Scientist: The target is the flagellar motor protein MotB from Burkholderia, with this sequence: MMATIGRTIAASVPGAYVQVVGYTDNVPAGAISRGNNQALSEARAREVARIFAAAGVPMQNISATGQGDADPLADNGTAPGRSRNRRVEVTVSN

The starting binder is a nanobody, numbered sequentially along the chain rather than by an antibody scheme: QVQLVESGGGLVQAEGSLRLSCLVSGDTSGYEFLGWYRQAPGKQREFVARIWSDGTTNYADSVRGRFTISKDNSKKTLYLQMGSLQPEDTAVYYCRLYAILVYWGQGTQVTVSS

The two are predicted to dock like this:
Amino acid sequence: MMATIGRTIAASVPGAYVQVVGYTDNVPAGAISRGNNQALSEARAREVARIFAAAGVPMQNISATGQGDADPLADNGTAPGRSRNRRVEVTVSN
Amino acid sequence: QVQLVESGGGLVQAEGSLRLSCLVSGDTSGYEFLGWYRQAPGKQREFVARIWSDGTTNYADSVRGRFTISKDNSKKTLYLQMGSLQPEDTAVYYCRLYAILVYWGQGTQVTVSS
Repeated sequence: MMATIGRTIAASVPGAYVQVVGYTDNVPAGAISRGNNQALSEARAREVARIFAAAGVPMQNISATGQGDADPLADNGTAPGRSRNRRVEVTVSN
Repeated sequence: QVQLVESGGGLVQAEGSLRLSCLVSGDTSGYEFLGWYRQAPGKQREFVARIWSDGTTNYADSVRGRFTISKDNSKKTLYLQMGSLQPEDTAVYYCRLYAILVYWGQGTQVTVSS
């Protein structure tokens, strides 16, 4: 529920900076690994940033970046692990 | 909201040990994991260790076998027991809580002298 999160930030923490970072799983051997994953992670972050802006977070307070397949949280060798790594992380600061 | 406060950093000689603590306060229902990251001067912040809500742990290769992450749910405290410390472990160590939002502590400095 990213829209609900965005409304809560806008209402409860006015002036907050919101960092949105996108991530991917890794790709199998022989695939374009960082180029495609970097772009996908950036797009994932931008979509969440768009939702936050529509919910009332000022655009100048939102940072949206991608980190590709960095910082895996789970085993990329399994489907559940890859699903866990495909994510967006949101940090709120004043 | 959630607050994370690290403590236990300091100056220690190489091969020494330290135990870091991170006091967690606020509504943490539904969190997925707690973890430690570190940042040395001029470097990007890097993963050190995490402990999932079910107790499963993960470690960076550089610390496996030397560091142990644990938590005490009754004290709302995350720990990092650091042994066999080397100068390369010198960094600011940050506590992290991963939930719907990601939360970070202010960091605690660890300095390992030769």

Colleague: The structures and binding effects discussed here are computed predictions, not measurements.

Scientist: Take arginine in place of Glu32, in the binder's CDR1 loop. The glutamate forms a salt bridge with target Arg84. Does the change cost any binding?

Colleague: Yes, predicted binding drops. The new arginine puts a positive charge near Arg84, so attraction probably turns into repulsion. Binder Trp52 also trades its contact with target Leu73 for one with Arg84. The starting sequence remains the working design.

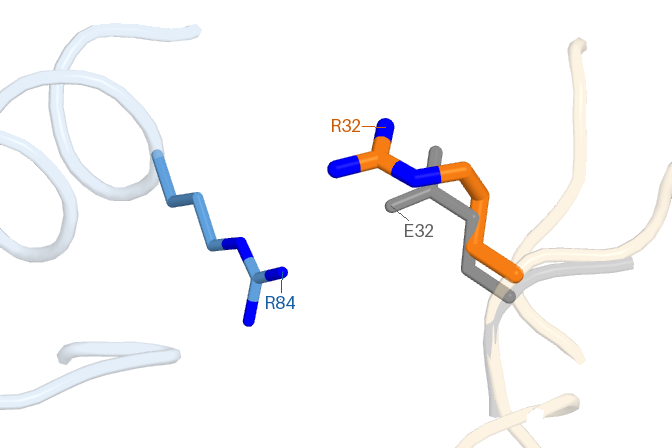
Arginine in place of Glu32 near target Arg84, with the old side chain gray, the new one orange and target residues blue. The close-ups each come from a single predicted structure, whose polar contacts are dashed; some don't hold up in repeat predictions, and the text doesn't count them.

Scientist: In CDR3, binder Val102 rests against target Glu89 and makes a backbone-to-backbone hydrogen bond with target Val90. What is the net effect of glutamate in its place?

Colleague: A large predicted loss of binding. The variant has no reliable modelled position on the target, so its contacts are unknown. An acid beside Glu89 may be repelled, unsettling the backbone pairing. Valine stays.

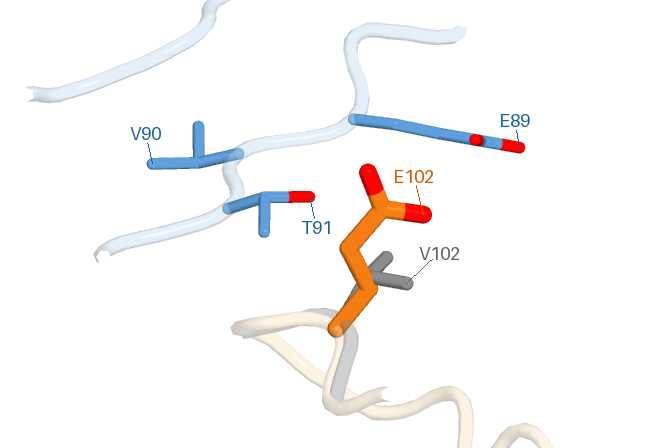
Glutamate in place of Val102, laid onto the earlier design's pose, with target Glu89, Val90 and Thr91.

Scientist: Binder Tyr98, also in CDR3, lies against target Leu73 and Glu89. Is histidine in its place bad news for binding?

Colleague: No, predicted binding rises. Histidine gives up Leu73, stays against Glu89 and adds a hydrogen bond to target Arg84. The smaller polar ring may fit better among these charged side chains. His98 joins the working design.

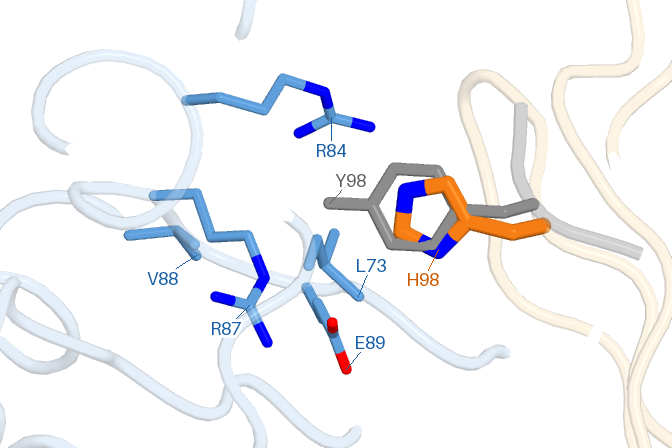
Histidine in place of Tyr98, with target Leu73, Arg84, Arg87, Val88 and Glu89.

Scientist: Does tryptophan in place of binder Glu32, the salt-bridge partner of target Arg84, weaken or strengthen the grip?

Colleague: It weakens the predicted grip greatly, and no trustworthy bound arrangement emerges. A neutral ring cannot replace the charge pairing, and its bulk may be hard to accommodate as well. The working design keeps glutamate.

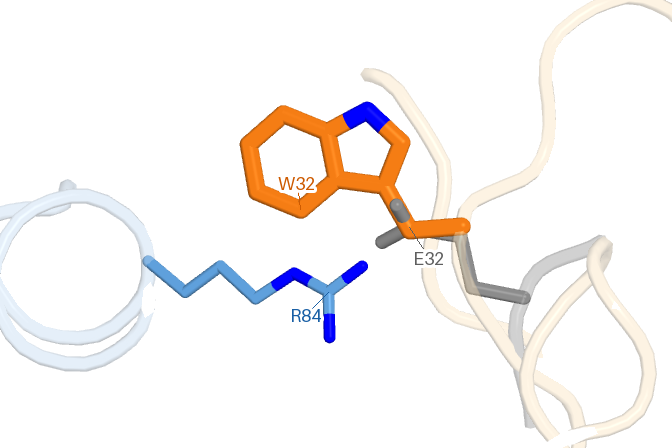
Tryptophan in place of Glu32, with target Arg84.

Scientist: How would you rate leucine in place of that same Glu32, opposite target Arg84?

Colleague: Most likely harmful: computed binding is weaker, so it is not kept. Leucine only grazes Arg84. Elsewhere, binder Arg50 gains a salt bridge with target Asp71 and shifts its hydrogen bond from the backbone of target Pro72 to that of Leu73. That apparently fails to compensate, suggesting that losing the acid matters even when no repulsion is introduced.

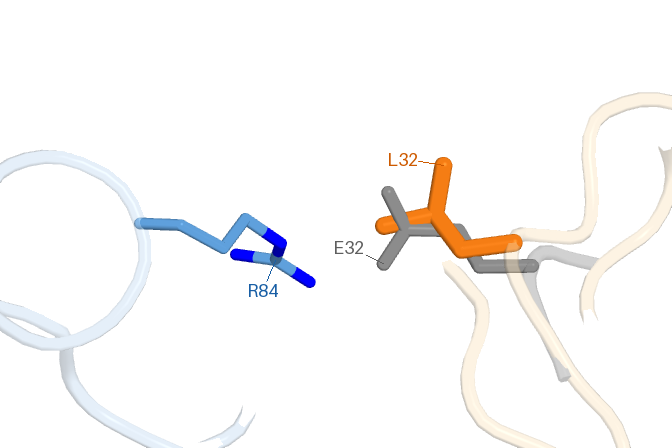
Leucine in place of Glu32, with target Arg84.

Scientist: In the working design, Arg50 of CDR2 hydrogen-bonds to the backbone of target Pro72 and leans on Leu73. Does the variant with lysine in its place bind more tightly?

Colleague: No, predicted binding is far weaker. Lysine hydrogen-bonds to the backbone of Leu73, but the Pro72 bond and the packing disappear. Positive charge alone seems insufficient. Arginine's flat guanidinium group can donate hydrogen bonds while lying against a neighbour, which lysine's small tip does less well. Arg50 stays.

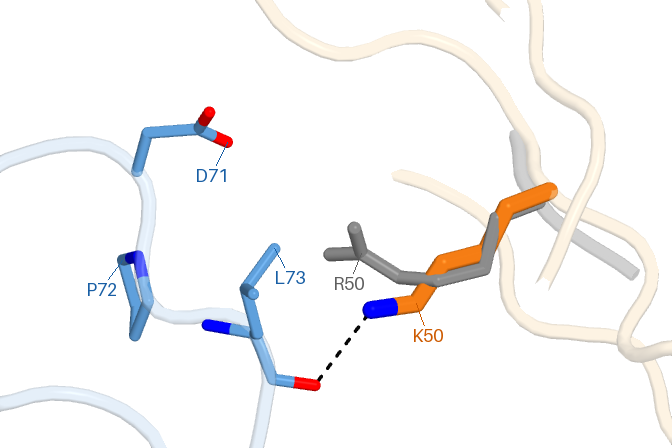
Lysine in place of Arg50, with target Asp71, Pro72 and Leu73.

Scientist: Binder Arg96, in CDR3, forms salt bridges with target Asp71 and Glu89. Does lysine in its place cost anything?

Colleague: No, it gains predicted binding. Lysine bridges the same acids, so the contacts alone don't explain the gain. Its more compact charge may sit better between them. The working design now carries Lys96 along with His98.

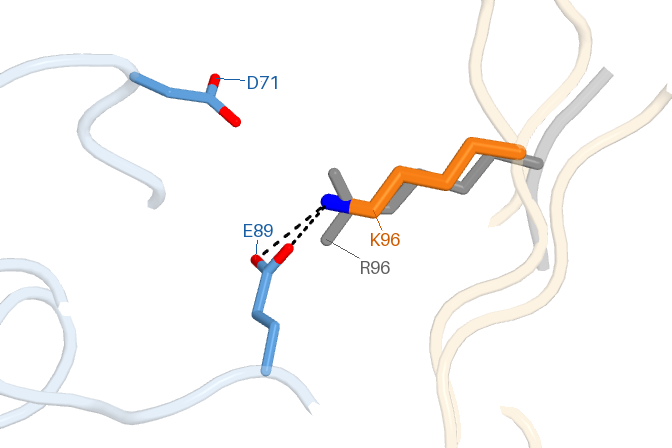
Lysine in place of Arg96, with target Asp71 and Glu89.

Scientist: What is the net effect of tyrosine in place of binder Arg50, which touches target Leu73 and bonds to the Pro72 backbone?

Colleague: A large net loss in modelled binding, so arginine remains. Tyrosine still lies against Leu73 but makes no bond to Pro72. A backbone hydrogen bond that the working design has between binder Val102 and target Thr91 also goes. Covering Leu73 appears to be only part of arginine's job.

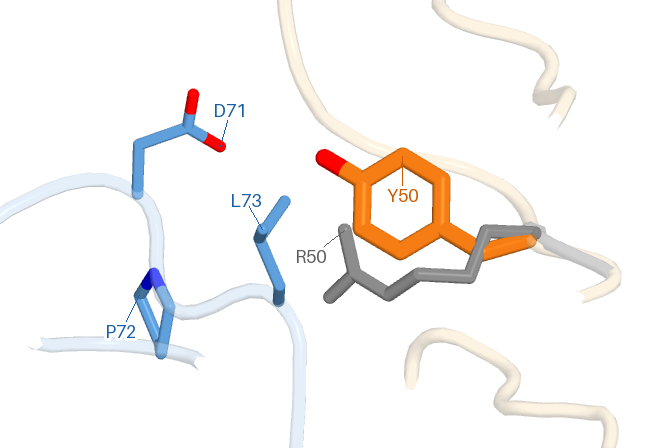
Tyrosine in place of Arg50, with the old binder laid onto the new pose beside target Asp71, Pro72 and Leu73.

Scientist: Binder Val102 now touches target Glu89 and has backbone hydrogen bonds to Val90 and Thr91. Is tyrosine in its place bad news?

Colleague: Yes, predicted binding suffers badly, and the variant cannot be placed on the target with confidence. Valine is compact and branches near the backbone, which favors an extended strand. Both tyrosine and glutamate are longer and may disturb that close pairing. Val102 is retained.

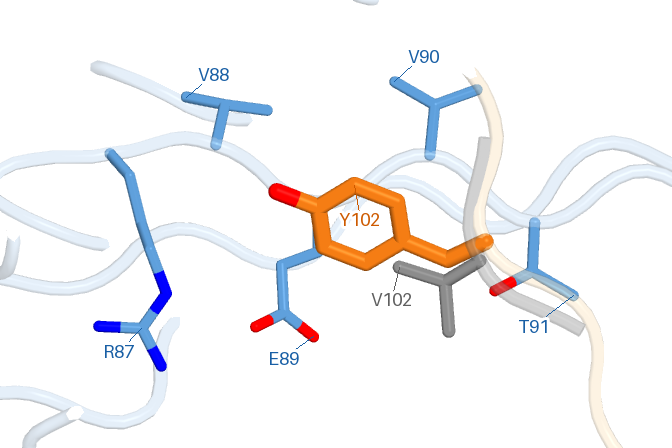
Tyrosine in place of Val102, with the target stretch from Arg87 to Thr91.

Scientist: Binder Thr56, in CDR2, has no lasting contact with the target. Does serine in its place weaken or strengthen the grip?

Colleague: Neither, the predicted grip is essentially unchanged. Serine makes no consistent contact either, so the missing methyl group probably matters little to the interface. The working design keeps threonine.

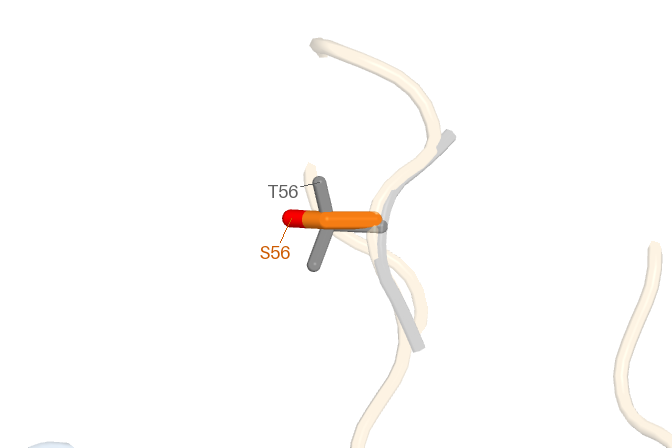
Serine in place of Thr56, with no target residue close enough to be drawn.

Scientist: Rate phenylalanine in place of binder Arg50, the residue that meets target Pro72 and Leu73.

Colleague: Very harmful, by prediction, and it is not carried forward. The modelled complex is too uncertain to read contacts from. Phenylalanine's side chain has no charge and cannot donate a hydrogen bond. Taken with lysine and tyrosine, this suggests the site needs arginine's particular combination of reach, hydrogen bonding and packing.

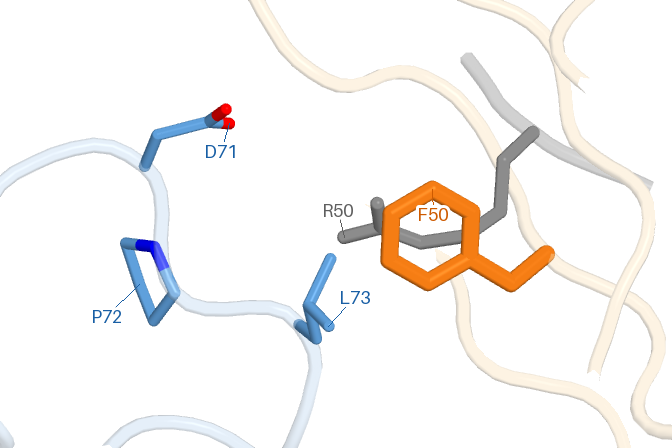
Phenylalanine in place of Arg50, with target Asp71, Pro72 and Leu73.

Scientist: In the current working design, His98 rests on target Glu89 and no longer shows its hydrogen bond to Arg84. Does the variant with arginine in its place bind more tightly?

Colleague: No, binding is expected to be weaker. Arginine forms a salt bridge with Glu89 and touches target Leu73, but it comes close to the positive charge of target Arg87. Binder Glu32 also loses its bridge to Arg84. Those costs probably outweigh the new pairing, and histidine stays.

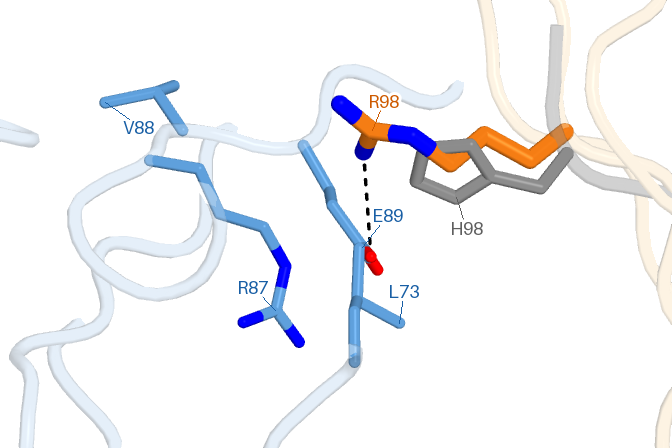
Arginine in place of His98, with target Leu73, Arg87, Val88 and Glu89.

Scientist: Binder Phe33, in CDR1, sits against target Leu73. Does alanine in its place cost any binding?

Colleague: Yes, a great deal of predicted binding is lost. Alanine makes no lasting target contact, probably being too short to cover the hydrophobic leucine. Binder His98 now touches Leu73 and binder Arg50 bonds to that residue's backbone, while the bond from binder Val102 to target Thr91 disappears. The working design keeps Phe33.

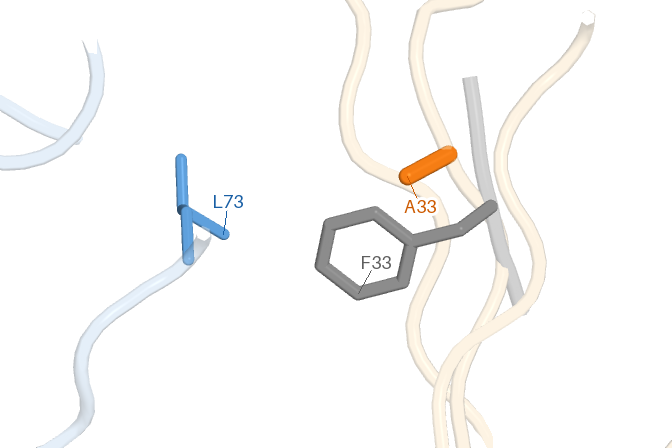
Alanine in place of Phe33, with target Leu73.

Scientist: With His98 and Lys96 present, binder Glu32 still pairs with target Arg84. What is the net effect of arginine in place of Glu32 in this setting?

Colleague: Again a net loss in predicted binding. This time arginine has no stable contact with the target, and binder Val102 loses its bond to target Thr91. The missing salt bridge is the likeliest common cause across the changes at this position. Glutamate stays.

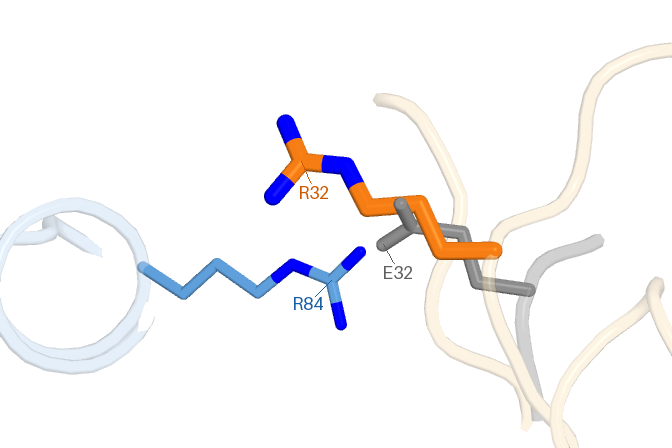
Arginine in place of Glu32, with target Arg84.

Scientist: Binder Leu101, in CDR3, nestles against target Val90 and Val92. Is proline in its place bad news?

Colleague: Yes, computed binding suffers, so leucine remains. Proline touches Val92 but not Val90, and the neighbouring binder Val102 loses its backbone bond to target Thr91. Proline's ring offers less hydrophobic reach and restricts the backbone, which may spoil the fit along the target strand.

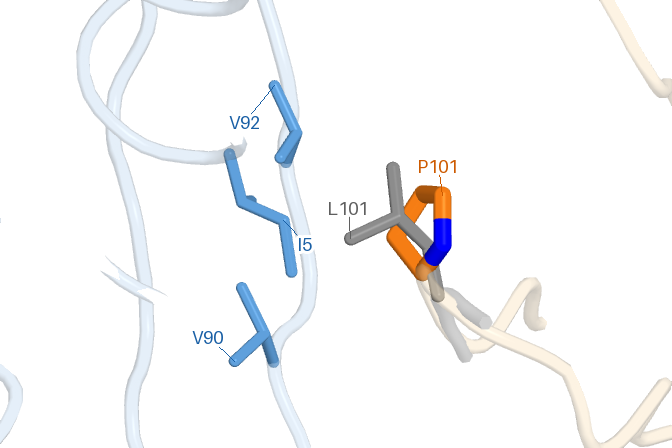
Proline in place of Leu101, with target Ile5, Val90 and Val92.

Scientist: Does isoleucine in place of binder Phe33, which covers target Leu73, weaken or strengthen the grip?

Colleague: Neither, predicted binding is about the same. Isoleucine keeps the Leu73 contact, while binder His98 shifts from target Glu89 to Leu73. Set beside alanine, this suggests that hydrophobic bulk matters here more than an aromatic ring. With no clear gain, phenylalanine stays.

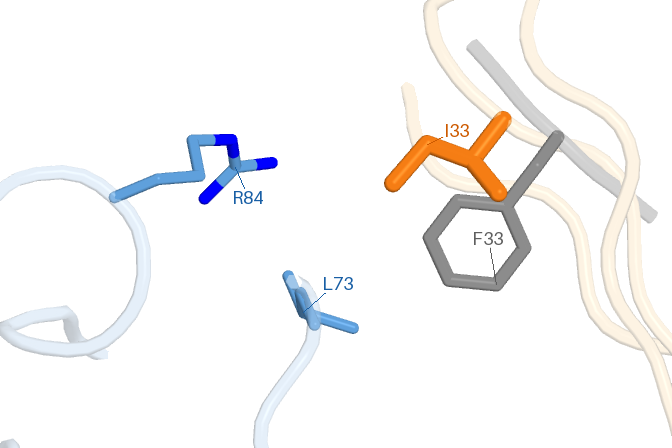
Isoleucine in place of Phe33, with target Leu73 and Arg84.

Scientist: Which design comes out best overall?

Colleague: The one with histidine in place of Tyr98 and lysine in place of Arg96. It is predicted to bind far better than the starting nanobody, with a confidently modelled interface. Its sequence is: QVQLVESGGGLVQAEGSLRLSCLVSGDTSGYEFLGWYRQAPGKQREFVARIWSDGTTNYADSVRGRFTISKDNSKKTLYLQMGSLQPEDTAVYYCKLHAILVYWGQGTQVTVSS

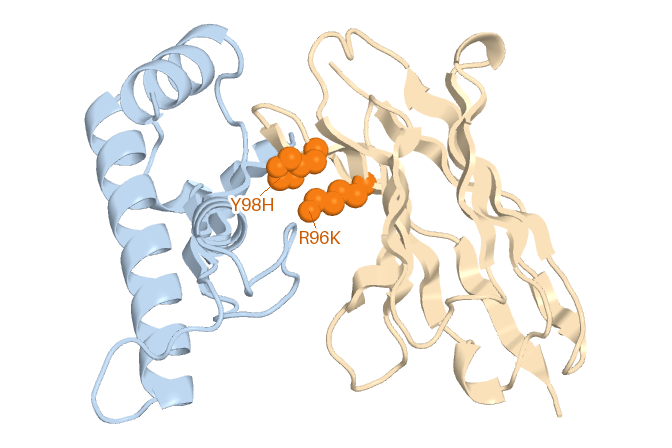
The whole final complex, with the target pale blue, the binder pale orange and the changed side chains, His98 and Lys96, as orange spheres.

Scientist: So what does this target want from a binder?

Colleague: The predictions favor well-placed complementary charges. That means an acid at binder position 32 for Arg84 on a target helix, and a positive side chain at 96 for target Asp71 and Glu89, with lysine preferred to arginine. At binder position 98, they favor histidine over the larger tyrosine or arginine.

On the target loop bearing Pro72 and Leu73, they favor arginine at binder position 50 and a sizeable hydrophobic residue at 33, either phenylalanine or isoleucine. Along the target strand from Glu89 to Val92, they favor binder Leu101 for hydrophobic packing and compact Val102 for backbone pairing. The binder's framework Tyr37 hydrogen-bonds to target Asp71, and its Ile100 touches target Ile5, though no variant tests either.

The predictions argue against removing the binder's acid at 32, replacing arginine at 50 even with lysine, or shrinking 33 to alanine. They also disfavor arginine at 98 near target Arg87, proline at 101, and an acid or a bulky ring at 102.